The target is FabZ from Flavobacteriaceae, possibly a single domain of it: MNVFTKKITDKDFIGKLIPQKAPFVMVDKLLHFEEKKVVAGLTISEENIFSQNNKFTAPGLIEHMAQTVALYTGYQFFLKEEKAPIGYIGAIKKAEIFELPLVGTELKTTATILHDIMGVTLVAIETECDGKIIAASEMKTVLAN

The starting binder is an antibody Fv: VH: QVQLQESGPGLVKPSETLSLTCTVSGFLVKDHAWHWVRQAPGKGLEWLGVIFFPLEEFYNTPFTSRLTISVDTSKNQFSLKLSSVTAADTAVYYCARIEQGGFKHWGQGTLVTVSS VL: EIVLTQSPDFQSVTPKEKVTITCRASQSISSYLHWYQQKPDQSPKLLIKHASTLVSGIPSRFSGSGSGTDFTLTINSLEAEDAATYYCQQPDKLPYTFGQGTKLEIK

Structure prediction before any mutation:
Amino acid sequence: MNVFTKKITDKDFIGKLIPQKAPFVMVDKLLHFEEKKVVAGLTISEENIFSQNNKFTAPGLIEHMAQTVALYTGYQFFLKEEKAPIGYIGAIKKAEIFELPLVGTELKTTATILHDIMGVTLVAIETECDGKIIAASEMKTVLAN
Amino acid sequence: QVQLQESGPGLVKPSETLSLTCTVSGFLVKDHAWHWVRQAPGKGLEWLGVIFFPLEEFYNTPFTSRLTISVDTSKNQFSLKLSSVTAADTAVYYCARIEQGGFKHWGQGTLVTVSS
Amino acid sequence: EIVLTQSPDFQSVTPKEKVTITCRASQSISSYLHWYQQKPDQSPKLLIKHASTLVSGIPSRFSGSGSGTDFTLTINSLEAEDAATYYCQQPDKLPYTFGQGTKLEIK
């Protein structure tokens, strides 16, 4: 069954799928969702708390990647009509930042679930800007409750 | 508290469209997702589909070309239309709502018979 | 699509005995399995969520266990009012699916 039929760009709805609230929201689009894969977007504004000197910072990119993983879980439980469990980042591995994107550009971030065992999820994450991979990481997340 | 009530014709001719309405009380139809489930006589339960109004609808695979679920916010109702029916579509039809992951709220069910 | 297969299809049981009904999933659904009871001419009634969580208001003689692909509903000391058809249901992945049902009758 195809569970994802159209992109979601309503920022208020996207914000409800993750625990972070304004001004700490670092995803604003859900571009694709399937079993073990999510694609999220972010338009980088100069007002973003992680924007400095016309660029989005490395901590901002890491937070954006983490929130992409949170968005996967949030949408998954939205479809189940069930509260999402509380999730934690247990580890960040292989974090590489190749380039800091400019304000005004759009990020496209793909998170792929490599393993999901008893509430512990290993995720590979890649961020693109203008078709070019600018950052990558692996994250281990743990669901509580 | 929450009450769901199915209504519609109990007899539908083959090849025509089966149309049912679920009237919702206790909650606003626009604030929740709404499901249809059916049960052929003497058979098990079959999930038909869901509407996450106004965002998305998901239909069970055999019904993707024939089934439409829609919402009428002014009447606080949601509806099912199943086109091109056959005798195999004879069933009790339930409207339902999930609460905290499970189907906790069900209508009484209405029998629809497909016959000449 | 995830297929749920219940066993047995039918069981005739003496009151006060222990009853066990199984549900097998065609692929792992972790603990995302629910159990419903349906009496004749009634809508289904949710008994157990997430394999083992008893729904509020359901008698404690009902319990559930299992994870992955193999799940069990247990009625410890059957009562006459428990004569019904029982269904497992997975809410893990769309499309949602139900087992074919297990009908319990009182001897």
């Amino acid at each position: 069954m195809n569970v994802f039929t159209k992109k979601i760009t309503d920022k208020d709805f996207i914000g409800k799928l993750i625990p972070q609230k304004a001004p700490f929201v670092m995803v604003d689009k859900l571009l694709h969702f399937e079993e073990k894969k999510v694609v999220a977007g972010l338009t980088i504004s100069e007002e973003n708390i992680f924007s400095q000197n016309n660029k989005f910072t490395a901590p901002g990119l890491i937070e954006h990647m983490a929130q992409t993983v949170a968005l996967y879980t949030g949408y998954q439980f939205f479809l189940k009509e069930e509260k999402a469990p509380i999730g934690y980042i247990g580890a960040i591995k292989k974090a590489e930042i190749f380039e800091l994107p400019l304000v005004g550009t759009e990020l496209k971030t793909t998170a792929t679930i490599l393993h999901d065992i008893m509430g512990v999820t290993l995720v590979a994450i890649e961020t693109e800007c203008d078709g070019k991979i600018i950052a990558a990481s692996e994250m281990k997340t743990v669901l509580a409750n | 508290q929450v009450q769901l009530q199915e209504s519609g014709p109990g007899l539908v001719k083959p090849s025509e469209t089966l149309s049912l309405t679920c009237t919702v009380s206790g909650f606003l139809v626009k604030d929740h997702a709404w499901h249809w489930v059916r049960q052929a006589p003497g058979k098990g339960l079959e999930w038909l589909g869901v509407i996450f109004f106004p965002l998305e609808e998901f239909y069970n695979t055999p019904f993707t070309s024939r089934l439409t679920i829609s919402v009428d916010t002014s009447k606080n109702q949601f509806s099912l239309k199943l086109s091109s029916v056959t005798a195999a579509d004879t069933a009790v039809y339930y409207c339902a709502r999930i609460e905290q992951g499970g189907f906790k709220h069900w209508g009484q069910g209405t029998l629809v018979t497909v016959s000449s | 699509e995830i297929v749920l297969t219940q066993s047995p299809d039918f069981q005739s049981v003496t009151p006060k005995e222990k009853v066990t009904i199984t549900c097998r999933a065609s692929q792992s659904i972790s603990s995302y399995l629910h159990w419903y009871q349906q009496k004749p001419d009634q809508s289904p009634k949710l008994l157990i969520k997430h394999a083992s969580t008893l729904v509020s208001g359901i008698p404690s003689r009902f319990s559930g266990s299992g994870s992955g692909t193999d799940f069990t509903l247990t009625i410890n000391s059957l009562e006459a009012e428990d004569a019904a058809t029982y269904y497992c249901q997975q809410p893990d992945k769309l499309p949602y699916t139900f087992g074919q049902g297990t009908k319990l009758e009182i001897k």

The site on FabZ combines helical residues, including Phe13, Tyr75, Phe78, Leu79 and Lys80, with loop residues such as Val3, Ile8, Glu81 and Glu82. It offers a hydrophobic surface alongside three consecutive charged side chains.

Antibody residues carry H: or L: for the heavy or light chain, target residues have no prefix, and numbering is sequential along each chain. Every structure and effect on binding here is computed rather than measured. Each variant is compared with the working design, the best one so far.

## H:E56W

H:Glu56, in CDR-H2, only grazes Lys6, Ile8 and Tyr75. What does tryptophan do in its place? The variant ranks far worse and is set aside. It has no reliable pose to inspect, but the large indole ring may not fit here.

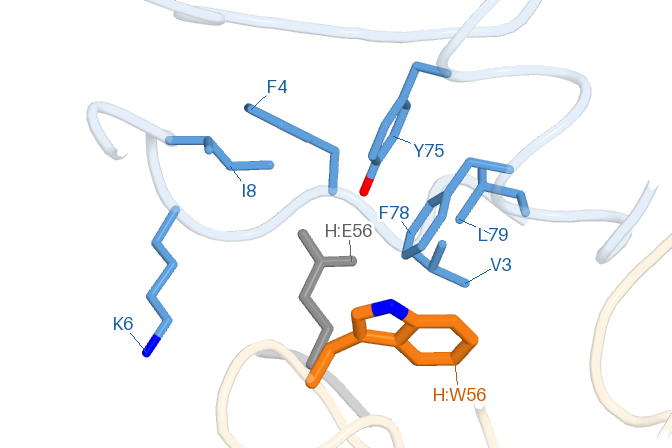
H:E56W near Lys6, Ile8 and Tyr75, with the old side chain in gray, the new one in orange and target residues in blue. The close-ups each come from a single predicted structure, whose polar contacts are dashed; the text follows the consensus of the predictions, so the two can differ.

## H:G101K

In CDR-H3, H:Gly101 makes a backbone-to-backbone hydrogen bond with Glu81. How does lysine fare beside this acidic residue? It is predicted to diminish binding sharply, so glycine stays. No convincing complex emerges. Although the charges look complementary, a side chain may obstruct the close approach of the two backbones.

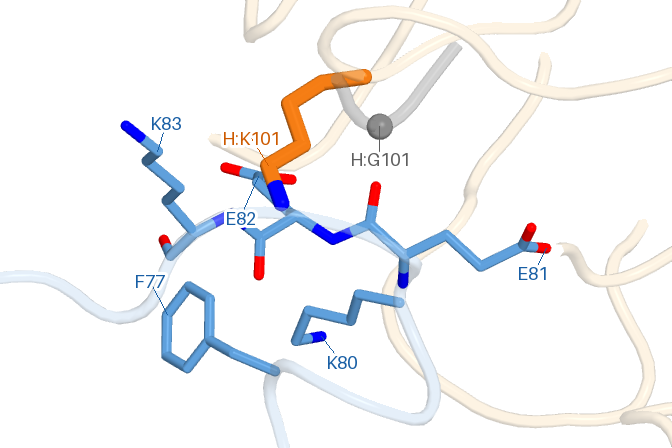
H:G101K, overlaid on the earlier pose beside Lys80, Glu81 and Glu82.

## H:G101F

What if uncharged phenylalanine replaces the same glycine against the backbone of Glu81? This also ranks far worse and is dropped, with no dependable pose. That suggests a problem of space or backbone shape more than charge.

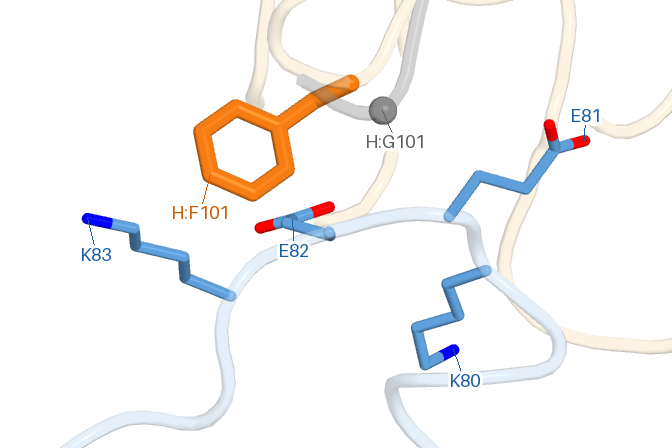
H:G101F, placed on the earlier pose with target residues Lys80 to Lys83.

## H:Y59W

H:Tyr59 of CDR-H2 brushes Met1. Does tryptophan make a difference? The ranking hardly moves, and tyrosine remains. The new ring touches Met1 just as lightly, so the position is probably peripheral.

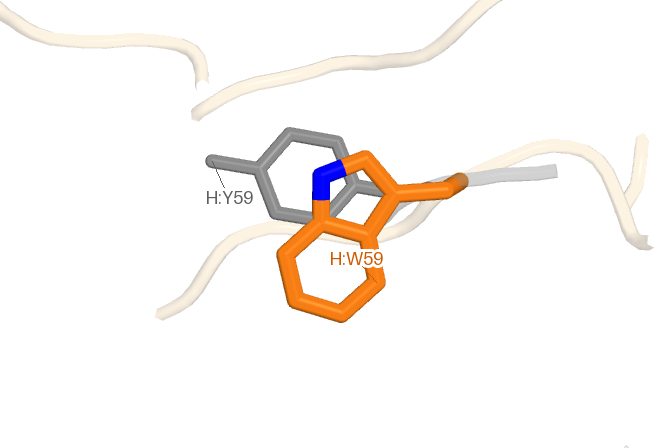
H:Y59W, with no target residue near enough to draw.

## H:F58S

Its neighbor H:Phe58 rests against Val3 and Leu79. What happens with a small, polar serine? The modelled interface deteriorates badly, and the substitution is discarded. The pose is uncertain, but serine presumably cannot cover the hydrophobic surface that the ring does.

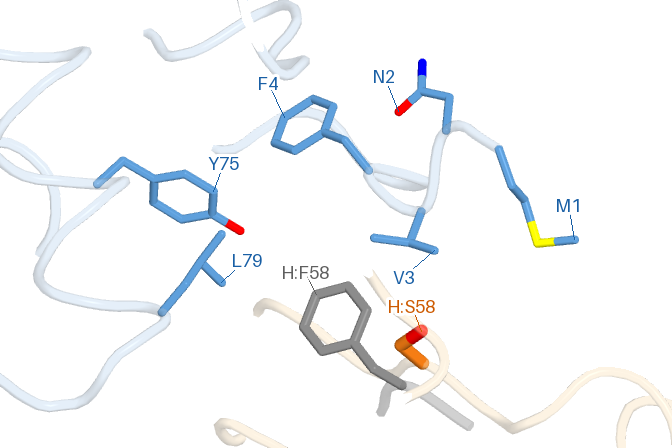
H:F58S among target residues including Val3, Tyr75 and Leu79.

## L:D92N

L:Asp92, in CDR-L3, holds Lys80 through a backbone hydrogen bond and a salt bridge. How does neutral asparagine compare? Predicted binding is about the same, and aspartate stays. Asparagine keeps the backbone bond and trades the salt bridge for a hydrogen bond, suggesting that a neutral polar partner is enough for Lys80.

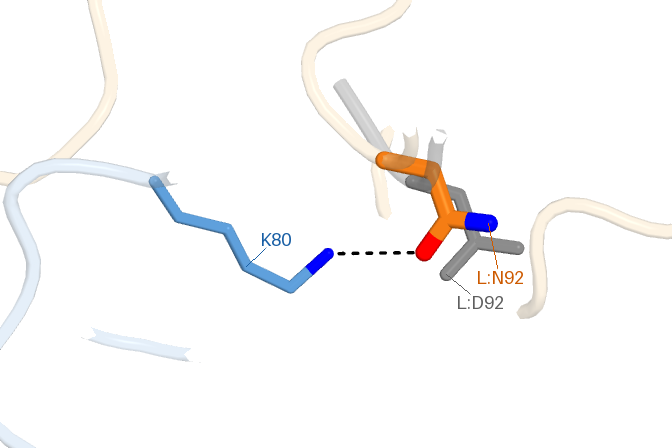
L:D92N beside Lys80 of the target.

## H:E56D

What comes of shortening H:Glu56, with its faint contacts to Lys6, Ile8 and Tyr75, while keeping its charge? The variant ranks level with the working design and is not adopted. Aspartate forms a hydrogen bond to Thr5, which may do little more than replace one to water.

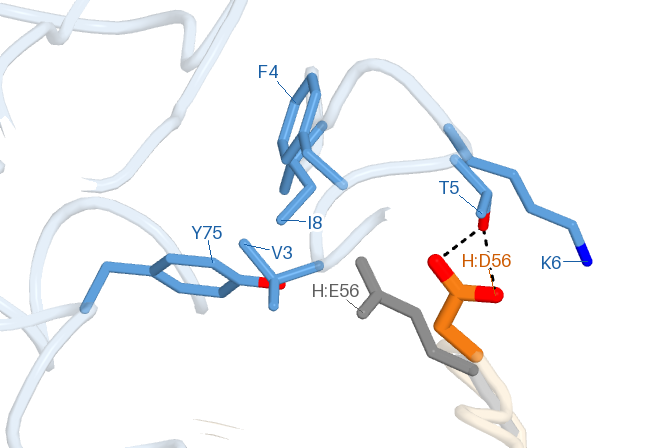
H:E56D with Thr5, Lys6, Ile8 and Tyr75 nearby.

## H:G101Y

Tyrosine offers both a ring and a hydroxyl. How does it do where H:Gly101 bonds to the Glu81 backbone? It ranks far worse and is left behind. The model cannot place this variant reliably, and crowding is again a likely cause.

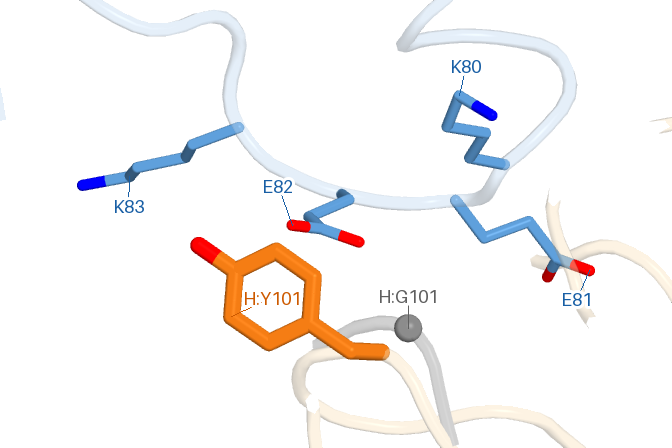
H:G101Y, superimposed on the earlier pose near Glu81 and Glu82.

## H:V50E

H:Val50, in CDR-H2, makes only glancing contact with Glu81. What does glutamate do here? It is predicted to diminish binding greatly, so valine is retained. There is no trustworthy pose, though repulsion between two neighboring carboxylates is a plausible explanation.

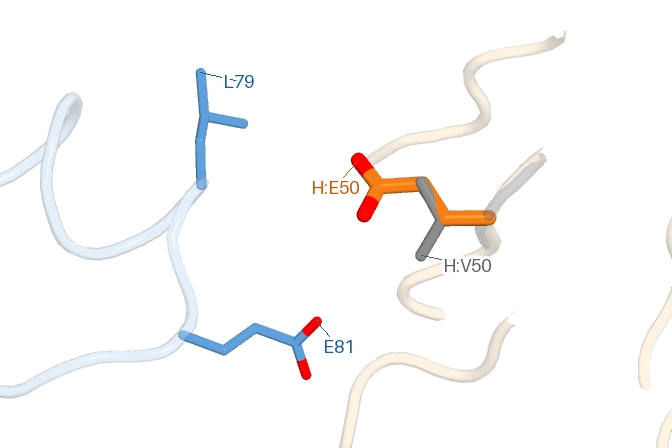
H:V50E, overlaid on the earlier pose with Leu79 and Glu81.

## H:P54N

H:Pro54, also in CDR-H2, has no consistent contact with the target. Does asparagine change anything? The modelled interface improves, and this variant becomes the working design.

H:Asn54 and its neighbor H:Phe53 both settle against Phe13 and Phe78. H:Glu56 now lies against Tyr75, while H:Leu55 lets go of Phe13. Proline restricts the backbone, so replacing it probably lets the loop adjust to this aromatic patch.

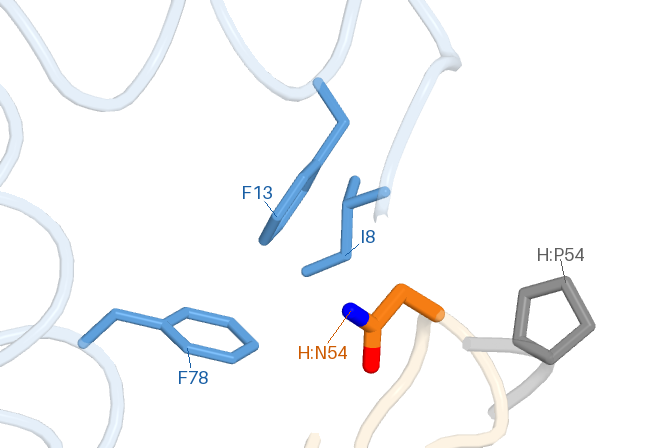
H:P54N near Ile8, Phe13 and Phe78, with the earlier binder overlaid on the variant's pose.

## H:E56L

H:Glu56 now both leans on Tyr75 and hydrogen-bonds to it. How does nonpolar leucine compare? The ranking is essentially unchanged, so glutamate stays.

Leucine keeps the packing without the hydrogen bond. H:Leu55 regains Phe13 and L:Leu94 meets Met1, but H:Phe53 loses Phe13 and Phe78, and H:Asn54 loses Phe13. These gains and losses appear to cancel.

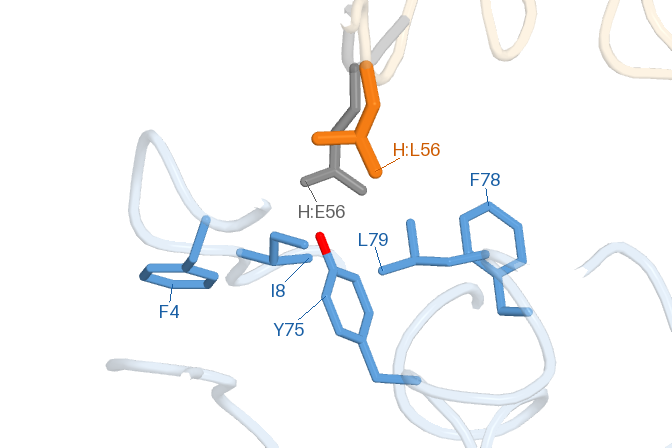
H:E56L alongside Tyr75, Phe78 and Leu79.

## L:Y96R

L:Tyr96, in CDR-L3, hydrogen-bonds to the backbone of Leu79. What follows when it becomes arginine? The substitution is predicted to boost binding and is carried forward.

Arginine preserves that bond, lies along Lys80 and forms a salt bridge with Glu81. Its length and positive charge seem well suited to this stretch, apparently outweighing the loss of the backbone bond between H:Gly101 and Glu81.

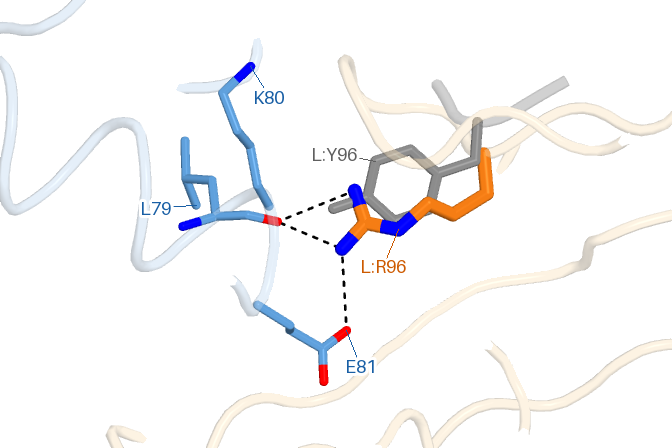
L:Y96R with Leu79, Lys80 and Glu81.

## H:G101K in a new setting

H:Gly101 now only skims Glu81 and Glu82. How does lysine fare in this setting? The variant ranks worse, and glycine stays.

This time there is a pose to read. Lysine reaches Glu82, but packing is lost between H:Phe58 and Val3, L:His50 and Glu82, and L:Arg96 and Lys80. Making room for the side chain seems to disturb the fit of both chains.

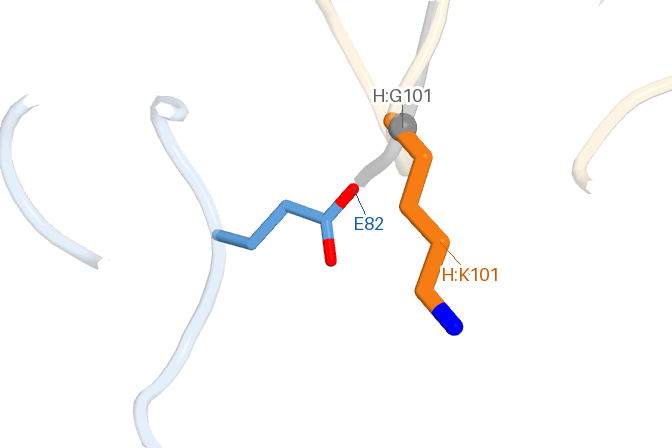
H:G101K next to Glu82 of the target.

## L:P91N

L:Pro91, in CDR-L3, lightly touches Lys80 and Glu82. What is the effect of asparagine here? The variant ranks better and takes over as the working design.

Asparagine hydrogen-bonds to the Lys80 backbone and to Glu82, while L:Tyr32 gains packing against Lys80. Proline has no hydrogen bond donor, so the amide likely satisfies polar groups that it could not.

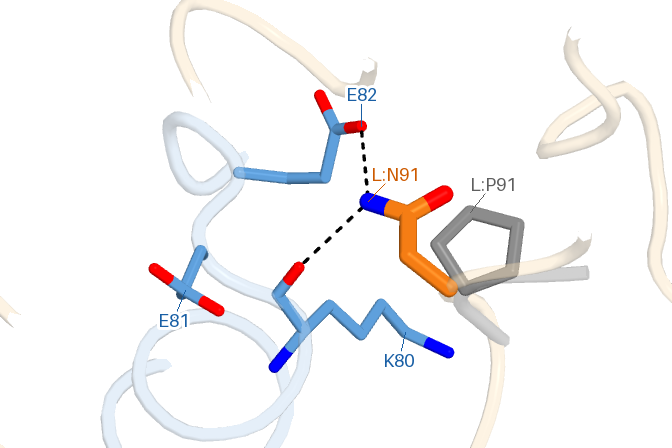
L:P91N beside Lys80, Glu81 and Glu82.

## L:D92K

L:Asp92 still has its backbone hydrogen bond and salt bridge to Lys80. What does reversing its charge do? The modelled interface deteriorates, so aspartate is kept.

Lysine loses both interactions and scarcely reaches Lys80, probably because the like charges repel. Elsewhere, H:Gly101 recovers its bond to Glu81, and L:Lys93 exchanges its closeness to Lys80 for a salt bridge with Glu35, but these changes evidently do not compensate.

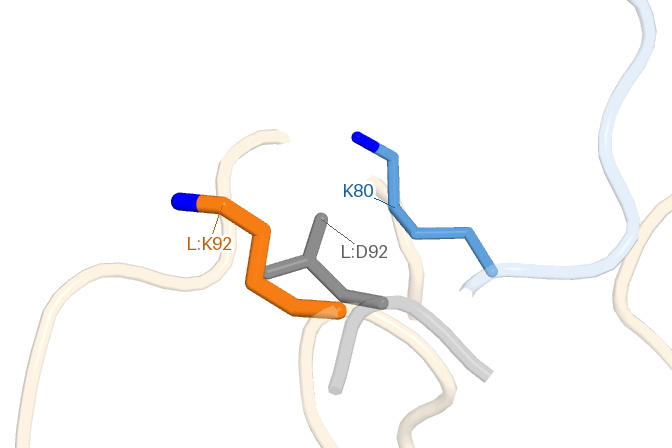
L:D92K with the target's Lys80.

## L:H50K

L:His50, in CDR-L2, sits against Glu82 and hydrogen-bonds to it. How does lysine compare? Predicted binding holds steady, and histidine remains. A salt bridge to Glu82 replaces the earlier contacts, apparently an even trade.

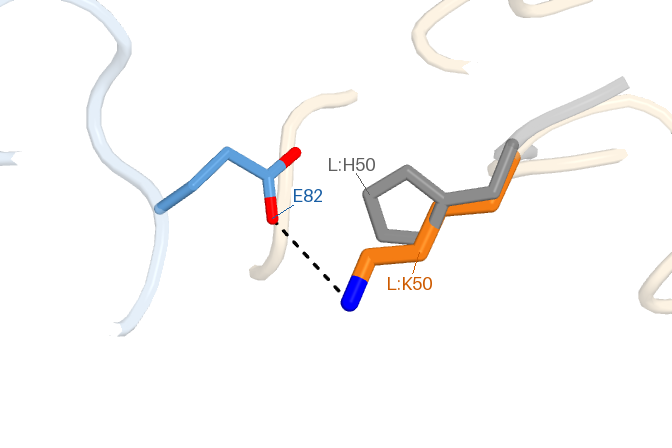
L:H50K near the target's Glu82.

## L:H50F

What if phenylalanine, a nonpolar ring, replaces the histidine bonded to Glu82? This is predicted to diminish binding and is not kept.

The ring still rests on Glu82 but cannot hydrogen-bond to it. L:Asn91 also loses both its hydrogen bonds and L:Arg96 its packing with Lys80, although H:Ala33 gains contact with Glu81. Together with the lysine result, this suggests that Glu82 needs a polar partner here.

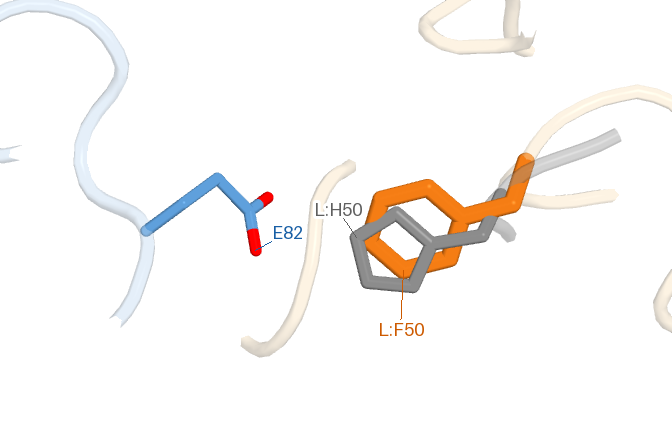
L:H50F shown with Glu82.

## What the predictions favor

The best design overall carries H:P54N, L:Y96R and L:P91N. It ranks far better than the start, and its interface is modelled with confidence.

Its sequence is: VH: QVQLQESGPGLVKPSETLSLTCTVSGFLVKDHAWHWVRQAPGKGLEWLGVIFFNLEEFYNTPFTSRLTISVDTSKNQFSLKLSSVTAADTAVYYCARIEQGGFKHWGQGTLVTVSS VL: EIVLTQSPDFQSVTPKEKVTITCRASQSISSYLHWYQQKPDQSPKLLIKHASTLVSGIPSRFSGSGSGTDFTLTINSLEAEDAATYYCQQNDKLPRTFGQGTKLEIK

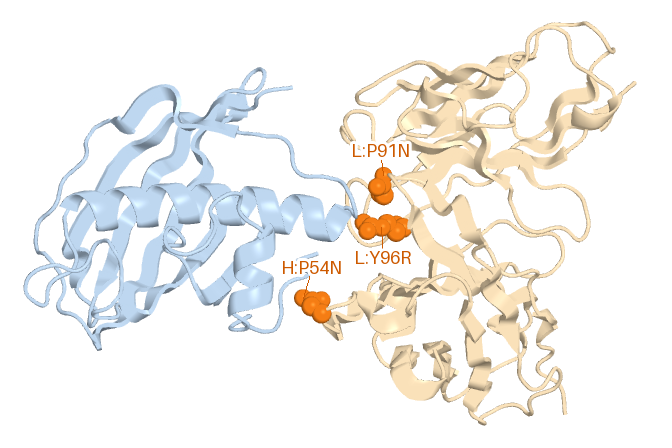
The whole final complex, with FabZ in pale blue, the antibody in pale orange and side chains that differ from the start as orange spheres.

On the hydrophobic side of the site, the predictions favor an aromatic CDR-H2. H:Phe52 covers Phe78 and Leu79, H:Phe53 meets Phe13 and Phe78, and H:Phe58 covers Val3 and Leu79, though only H:Phe58 is tested by substitution. Asparagine is preferred to proline at H:54, probably for the loop shape it allows.

Along Lys80, Glu81 and Glu82, they favor complementary polar side chains: arginine at L:96, asparagine at L:91, aspartate or asparagine at L:92, and histidine or lysine at L:50. H:His35 supplies a further hydrogen bond to Glu81.

They disfavor bulky replacements for H:Gly101, tryptophan at H:56, serine at H:58 and a nonpolar ring at L:50. They also argue against pairing like charges, whether glutamate at H:50 beside Glu81 or lysine at L:92 beside Lys80.